# Redesigning an antibody Fv against a CesT family chaperone

## The target and its site

The target was a CesT family type III secretion system chaperone from an unclassified *Shewanella*; the sequence used may be only one domain of it. Chaperones of this family bind effector proteins before their export.

Target sequence: MITTWLAQLGIASLNSAEDVFNITVDQGPNILFEKELGDWLMAARIGPCPRDLSQGKWLVMLQINGPFSPMAPFHITVDTAGDILLWSRISESEISLELLNLRYQALLEYYTYLDNFLYKEESTEAQVTPRTMTGSFNFV

The binder was an antibody Fv, a paired heavy and light variable domain, with residues numbered sequentially along each chain.

Starting design, heavy then light chain: VH: DVHLQESGPGLVKPSQSLSLTCYVTGYSINHGGLWTWIRQFPGNKLEWMGYINYDGRSYYNPSLKNRISITRDTSKNQFFLKLNSVTAEDTASYYCAALFLPALIFVLYWGQGTTLTVSS VL: QIVLTQSPAIMSASPGEKVTLTCSASSTVYDVLLYWYQQKPGSSPKLWIYSGSKLYSGVPARFSGSGSGTSYSLTISSLEAEDGASYFCHQLLLDELTFGGGTKLEIK

Predicted structure:
Amino acid sequence: MITTWLAQLGIASLNSAEDVFNITVDQGPNILFEKELGDWLMAARIGPCPRDLSQGKWLVMLQINGPFSPMAPFHITVDTAGDILLWSRISESEISLELLNLRYQALLEYYTYLDNFLYKEESTEAQVTPRTMTGSFNFV
Amino acid sequence: DVHLQESGPGLVKPSQSLSLTCYVTGYSINHGGLWTWIRQFPGNKLEWMGYINYDGRSYYNPSLKNRISITRDTSKNQFFLKLNSVTAEDTASYYCAALFLPALIFVLYWGQGTTLTVSS
Amino acid sequence: QIVLTQSPAIMSASPGEKVTLTCSASSTVYDVLLYWYQQKPGSSPKLWIYSGSKLYSGVPARFSGSGSGTSYSLTISSLEAEDGASYFCHQLLLDELTFGGGTKLEIK
């Protein structure tokens, strides 16, 4: 399913491991797909945990991670390196090309939103932060 | 773009139940977002009533206690409000709305609203 | 539960005047969760100011928001006739979606 979907997008993910796919979006996230016991984890690294994020912004981060969040089914966590991860779980029984398209587009939107929310100065300065692409993620 | 449209009877007698339907186009209600009911009383006061999320779980304003129910039909892409035991104090304009997070800004996308009068 | 109080309920002003609308909270509200909506008669409310001070897309620059803690305000630097509307403050906690009672701004 993932390989068929990648082909429809024109993305050459050539990893032959059936349980792991890593794709790079031009000027966007590195997206990891990893299969775990009948489910797929779809994840992107946003960046390092900010040191001085305001208390209200942390409250927003917690609210959007809750079960009644309008961002659901996406969740946020911190990996063992201290980087913020955006992730979603896709059941193998529910996976389809249509669902993958919807989750991919939503992930790209939320990646951009989180990047701006966490790292962009509110003084309207233009910012582009290059991101280092890395392999598999480690969940905390 | 998501579009929402309310439909309902316009007039309900005291002690009966009001029932409203929200027709949603441009987004599948089981794929994300919070599907919400808000009412506006004749004095312009707005009251959040509750919502149903993309997986069918509902959360309600405690002030409406056990007389509110919000449900959905994903095959029709519709969600519903039922309010039991209505009184004249339930006379209001009723809006359905979708809550999303564009740019992590909590944005309500509102329907047109429908006026519901409780009168004998 | 947090109560948002807007006073006065009705305000009148002439074009060109500076107008300030207030929103008081019964307990602390973080500015990133404090929103303002504009509603014209016969229309649904529209998002106007988010995160206490930021203008939503298409909102004229004469509008501004400020405040912290329990006291927030929306200011129109030079009132225009099209600004006649009801303005609501709104606090966004997902289990405590709370609106203020609104202020109706009438143009003289």

Nothing here was tested at the bench: the structures, and every effect described, came out of a structure prediction model. Whether any of these designs binds is unknown.

The modelled site combined helices and loops. Target Gly56, Leu59, Val60 and Ile64 offered a largely nonpolar helical surface, with polar Gln63 among them. Beside it lay a loop running from Pro67 to Pro73, and further along were Leu102, Tyr113, Leu114 and Phe117. In the starting design, the heavy chain covered the loop and much of the nonpolar surface, mainly with leucines and aromatics. The light chain covered the helix around Leu59, and its Lys54 formed a salt bridge with target Glu122.

Each design below was compared with the best design so far, and a swap was kept only if it ranked better.

## Heavy Gly33 to Ala

Swapping heavy Gly33 to Ala, in CDR-H1, was expected to help greatly, and it was carried forward. Residue 33 itself made only slight contact with target Pro70 before and after. The larger changes came from a shifted pose: heavy Leu101 reached target Tyr110, heavy Leu104 reached Ile64, and light Leu33 reached Gln63. In exchange, heavy Leu34 lost Phe68, and heavy Asn53 lost both Phe68 and a hydrogen bond to the backbone of Pro67. The benefit probably came through the added nonpolar contacts rather than through the small alanine itself.

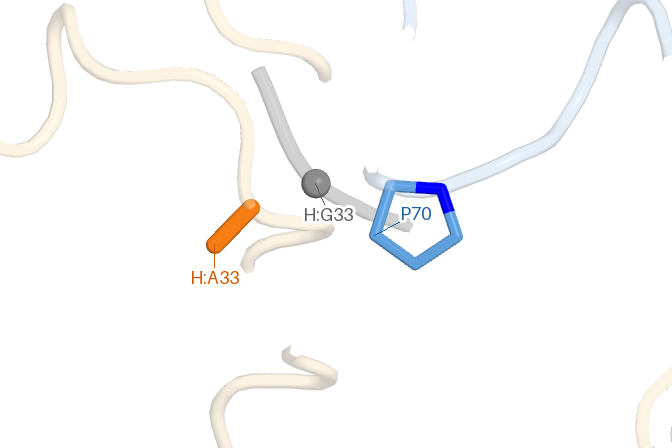
Heavy Gly33 to Ala near target Pro70, with the old side chain in gray, the new one in orange and the target residue in blue. Each close-up shows one of several predicted models, with close polar atoms joined by dashes; only those that persist from model to model count as bonds in the text.

## Heavy Pro102 to Leu

Heavy Pro102 to Leu, in CDR-H3, ranked far worse and was dropped. The proline had only grazed target Tyr113 and Val128, while the leucine could not be placed with confidence. Leucine has the larger side chain, which may not have fitted here, but the contacts alone do not account for so large a loss.

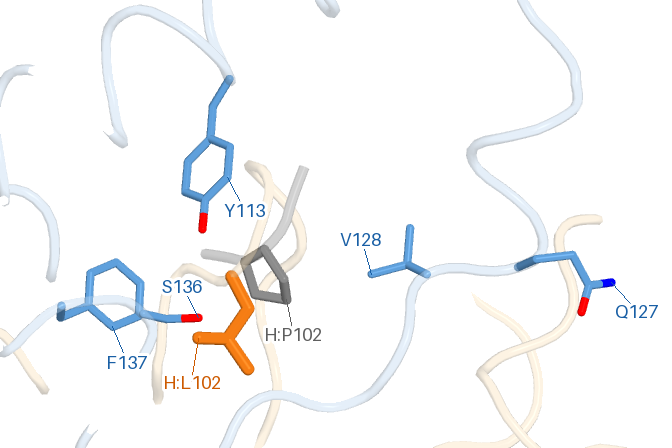
Heavy Pro102 to Leu, with target Tyr113, Gln127, Val128, Ser136 and Phe137.

## Heavy Leu99 to Val

With heavy Leu99 swapped to Val, the design ranked far worse, and leucine stayed. Leu99, in CDR-H3, had sat against target Pro70; the shorter valine kept only a trace of that contact, and heavy Phe106 lost Pro70 as well. New light-chain contacts, from Tyr30 to Gln55 and Gly56 and from Leu33 to Val60, did not make up for it. The likely reason is reach, since valine is the smaller side chain.

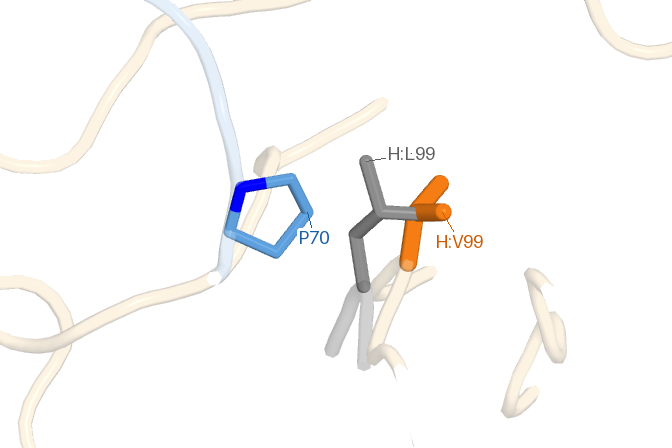
Heavy Leu99 to Val at target Pro70.

## Heavy Leu101 to Tyr

The swap of heavy Leu101 to Tyr was expected to hurt badly and was not kept. In the best design so far, this CDR-H3 leucine touched target Ile64, Pro70, Met71 and Tyr110, a mostly nonpolar group. The tyrosine had no reliable predicted position. It is bulkier and carries a polar hydroxyl, so it was probably a poor match for a space that leucine had filled.

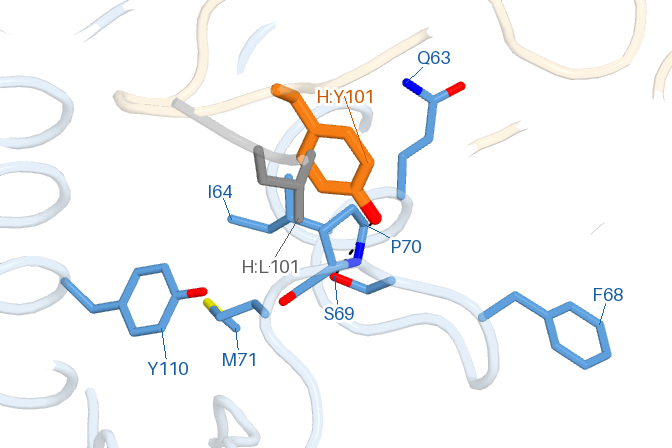
Heavy Leu101 to Tyr, with target Gln63, Ile64, Phe68, Ser69, Pro70, Met71 and Tyr110.

## Heavy Leu99 to Ile

Heavy Leu99 to Ile also ranked worse, though by less than the valine swap, and was set aside. Contact with target Pro70 again faded to a slight touch. The pose shifted, bringing heavy Phe100 and Tyr109 to Pro130 and heavy Pro102 to Thr129, without rescuing the ranking. Isoleucine is as large as leucine but branches closer to the backbone, so shape and reach seem to matter here as well as bulk.

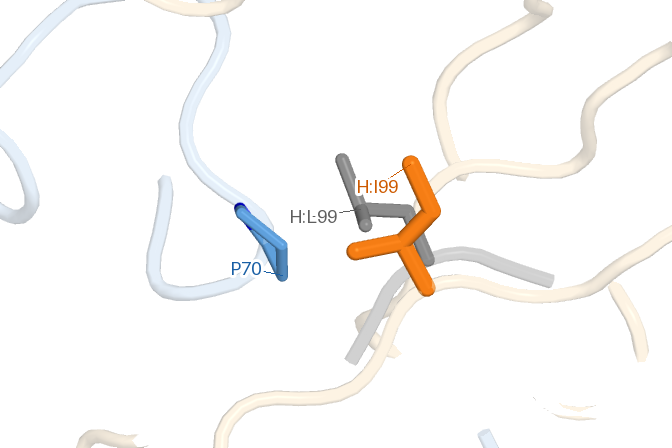
Heavy Leu99 to Ile at target Pro70.

## Heavy Ile105 to Val

Heavy Ile105 to Val, in CDR-H3, ranked better and became part of the best design so far. The isoleucine had made no steady contact with the target, whereas the valine met Val128. Heavy Leu34 also gained Ser69. A small nonpolar side chain beside a nonpolar target residue is a plausible, if modest, explanation.

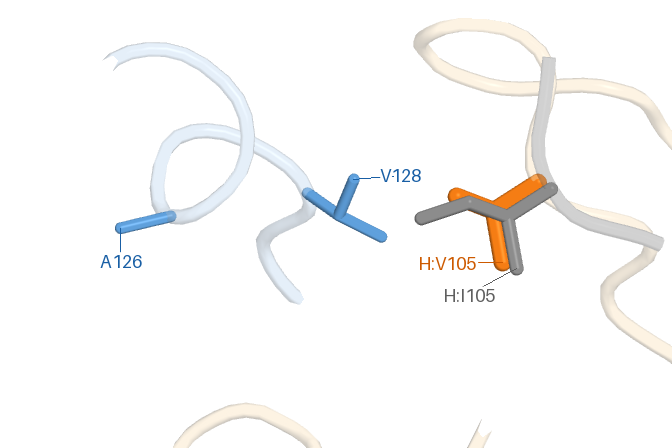
Heavy Ile105 to Val, with target Ala126 and Val128.

## Heavy Phe106 to Gln with light Leu33 to Tyr

Together, heavy Phe106 to Gln and light Leu33 to Tyr ranked far worse, and neither was kept. Phe106, in CDR-H3, had covered target Gln63, Ile64 and Pro70, while light Leu33, in CDR-L1, had touched Gln63. Neither replacement could be positioned confidently. Trading an aromatic ring for a polar side chain probably cost nonpolar contact, but this design cannot divide the blame between the two swaps.

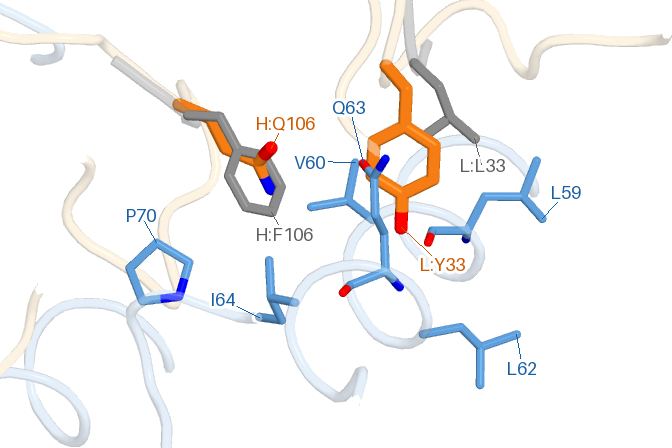
Heavy Phe106 to Gln and light Leu33 to Tyr, laid onto the earlier design's pose, with target Leu59, Val60, Leu62, Gln63, Ile64 and Pro70.

## Heavy His31 to Tyr

Heavy His31 to Tyr, in CDR-H1, was expected to hurt, so histidine remained. The tyrosine kept the contact with target Leu102 and added Met133. Light Tyr30 gained Gln55 and Gly56, and light Leu33 gained Val60; heavy Phe106 lost Gln63. On balance the design gained contacts, so they do not explain the poorer ranking.

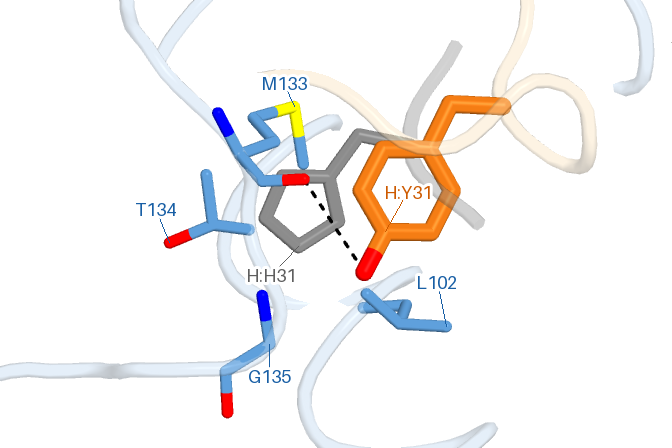
Heavy His31 to Tyr, with target Leu102, Met133, Thr134 and Gly135.

## Heavy Ala103 to Gly

Swapping heavy Ala103 to Gly ranked better and was carried forward. This CDR-H3 alanine had brushed target Tyr113 and Val128; the glycine kept only the slight touch on Tyr113. Heavy Val105 and light Tyr56 both lost Val128 too. The design thus improved while losing contacts, and the model gives no clear reason. It does suggest that the Val128 contact gained earlier was not essential.

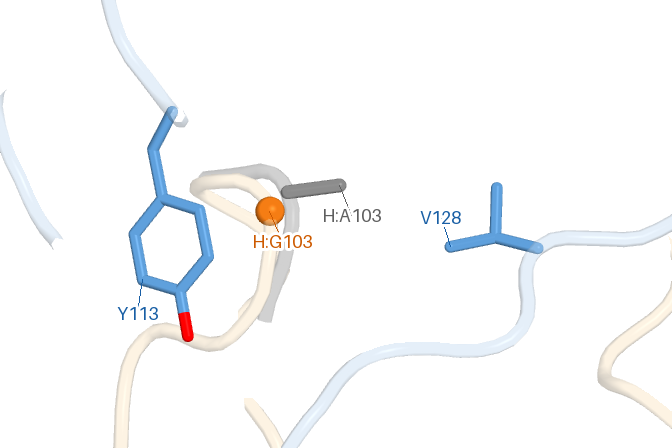
Heavy Ala103 to Gly, with target Tyr113 and Val128.

## Heavy Asn53 to Asp with heavy Tyr54 to Val

Heavy Asn53 to Asp and heavy Tyr54 to Val, both in CDR-H2, left the ranking about the same, and neither was adopted. Residue 53 made no steady contact in either form. Tyr54 had lain against target Ala72 and Pro73, which the smaller valine only lightly touched. That contact may count for little, though opposing effects from the two swaps cannot be excluded.

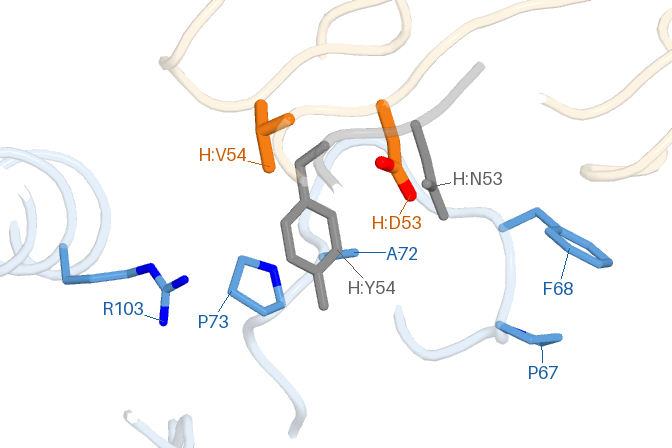
Heavy Asn53 to Asp and heavy Tyr54 to Val, with target Pro67, Phe68, Ala72, Pro73 and Arg103.

## Light Tyr56 to Ala

Light Tyr56 to Ala, in CDR-L2, made no appreciable difference, and the tyrosine was retained. Neither side chain had steady contact with the target, which fits the flat result. Heavy Tyr109 gained Pro130, with no visible benefit.

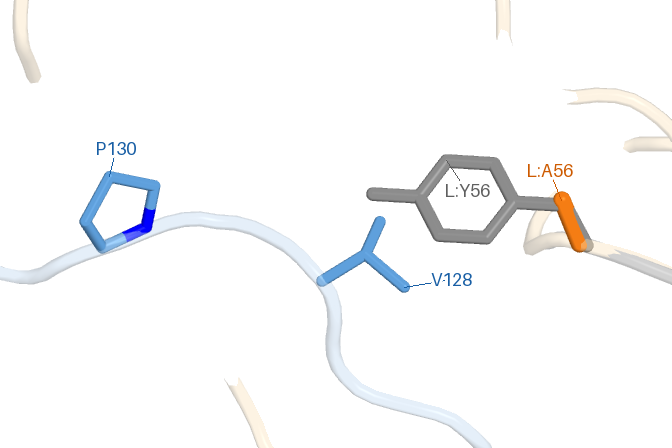
Light Tyr56 to Ala, with target Val128 and Pro130.

## Heavy Phe106 to Leu

Heavy Phe106 to Leu ranked far worse and was rejected. The leucine held target Pro70 but lost Gln63 and Ile64. As the pose shifted, heavy Leu99 lost Pro70 and heavy Leu104 lost Tyr110. New contacts from heavy Tyr27 to Thr132 and light Tyr30 to Gly56, plus a hydrogen bond from heavy Tyr54 to the backbone of Ala72, did not compensate. Leucine is smaller and lacks the aromatic ring, so it probably covered less of this surface.

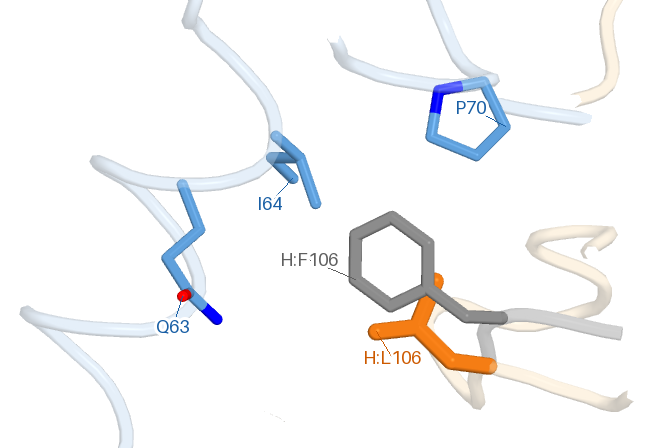
Heavy Phe106 to Leu, with target Gln63, Ile64 and Pro70.

## Light Leu92 to Pro with light Glu96 to Gln

Light Leu92 to Pro and light Glu96 to Gln, both in CDR-L3, together ranked better, and both were carried forward. Leu92 had made a hydrogen bond to target Gln63 through its backbone, and the proline lost it. Residue 96 had no steady contact in either form. The pose shifted: heavy Asn53 met Phe68, light Tyr30 gained a hydrogen bond to Gln55, and heavy Phe106 exchanged Gln63 and Pro70 for Val60. These new contacts may explain the gain, but the two swaps cannot be separated.

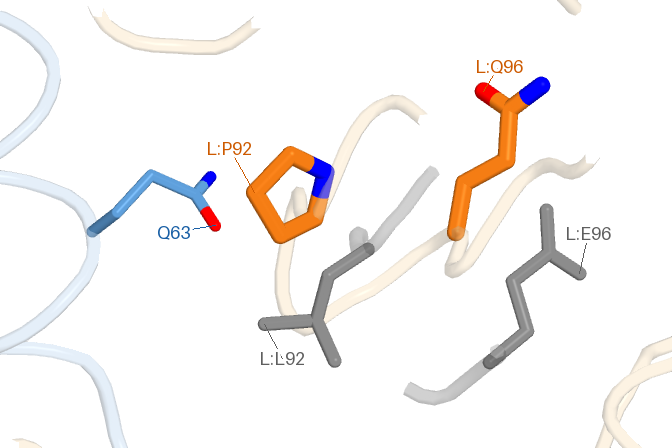
Light Leu92 to Pro and light Glu96 to Gln, with target Gln63.

## Heavy Leu34 to Lys

Heavy Leu34 to Lys, in CDR-H1, was expected to hurt severely, and leucine was kept. The lysine still touched target Phe68, Ser69 and Pro70, and even added a hydrogen bond to the backbone of Ser69. Around it, however, heavy Asn53 and Arg57 lost Phe68, and heavy Phe106 lost Val60. Placing a positive charge in a largely nonpolar contact is the probable cost.

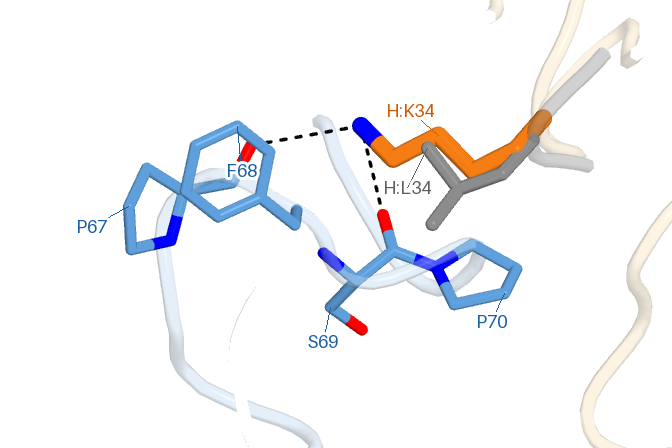
Heavy Leu34 to Lys, with target Pro67, Phe68, Ser69 and Pro70.

## The best design overall

The best design combined heavy Gly33 to Ala, Ala103 to Gly and Ile105 to Val with light Leu92 to Pro and Glu96 to Gln. It ranked far better than the starting design, and its interface was predicted with confidence.

Best design, heavy then light chain: VH: DVHLQESGPGLVKPSQSLSLTCYVTGYSINHGALWTWIRQFPGNKLEWMGYINYDGRSYYNPSLKNRISITRDTSKNQFFLKLNSVTAEDTASYYCAALFLPGLVFVLYWGQGTTLTVSS VL: QIVLTQSPAIMSASPGEKVTLTCSASSTVYDVLLYWYQQKPGSSPKLWIYSGSKLYSGVPARFSGSGSGTSYSLTISSLEAEDGASYFCHQPLLDQLTFGGGTKLEIK

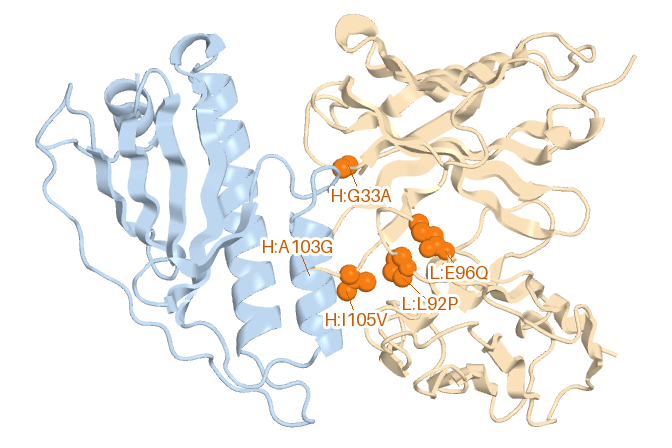
The whole final complex, with the target in pale blue, the binder in pale orange and the side chains that differ from the start as orange spheres.

## What this target wants from a binder

The predictions favored a nonpolar heavy-chain core. Leucine was preferred at heavy 34, 99 and 101, against target Phe68, Ser69, Pro70, Ile64 and Tyr110. At heavy 99, even valine and isoleucine fell short. Heavy 106 called for phenylalanine over the Val60 and Ile64 surface: leucine alone ranked far worse, and glutamine did too, though alongside a light Leu33 swap whose own effect remains unknown. Heavy Leu104 touched Ile64, Tyr110, Tyr113, Leu114 and Phe117 in the final model, but was never varied.

Around that core, small residues did well at heavy 33, 103 and 105, while heavy Pro102 and His31 were better left alone. Light Tyr56 tolerated alanine, and heavy 53 and 54 seemed tolerant, though they were changed only together. On the light chain, Tyr30, Val32 and Leu33 covered the helix around Gly56, Leu59 and Val60, and Lys54 paired with the opposite charge of Glu122; Tyr30, Val32 and Lys54 were not tested. The proline and glutamine in CDR-L3 helped as a pair, with their separate contributions unresolved.

The predictions advise against placing a charge at heavy 34, a bulkier polar ring at heavy 101, or a shorter side chain at heavy 99 or 106. They also caution against simply counting contacts, since some designs gained them and ranked worse, while another lost them and ranked better.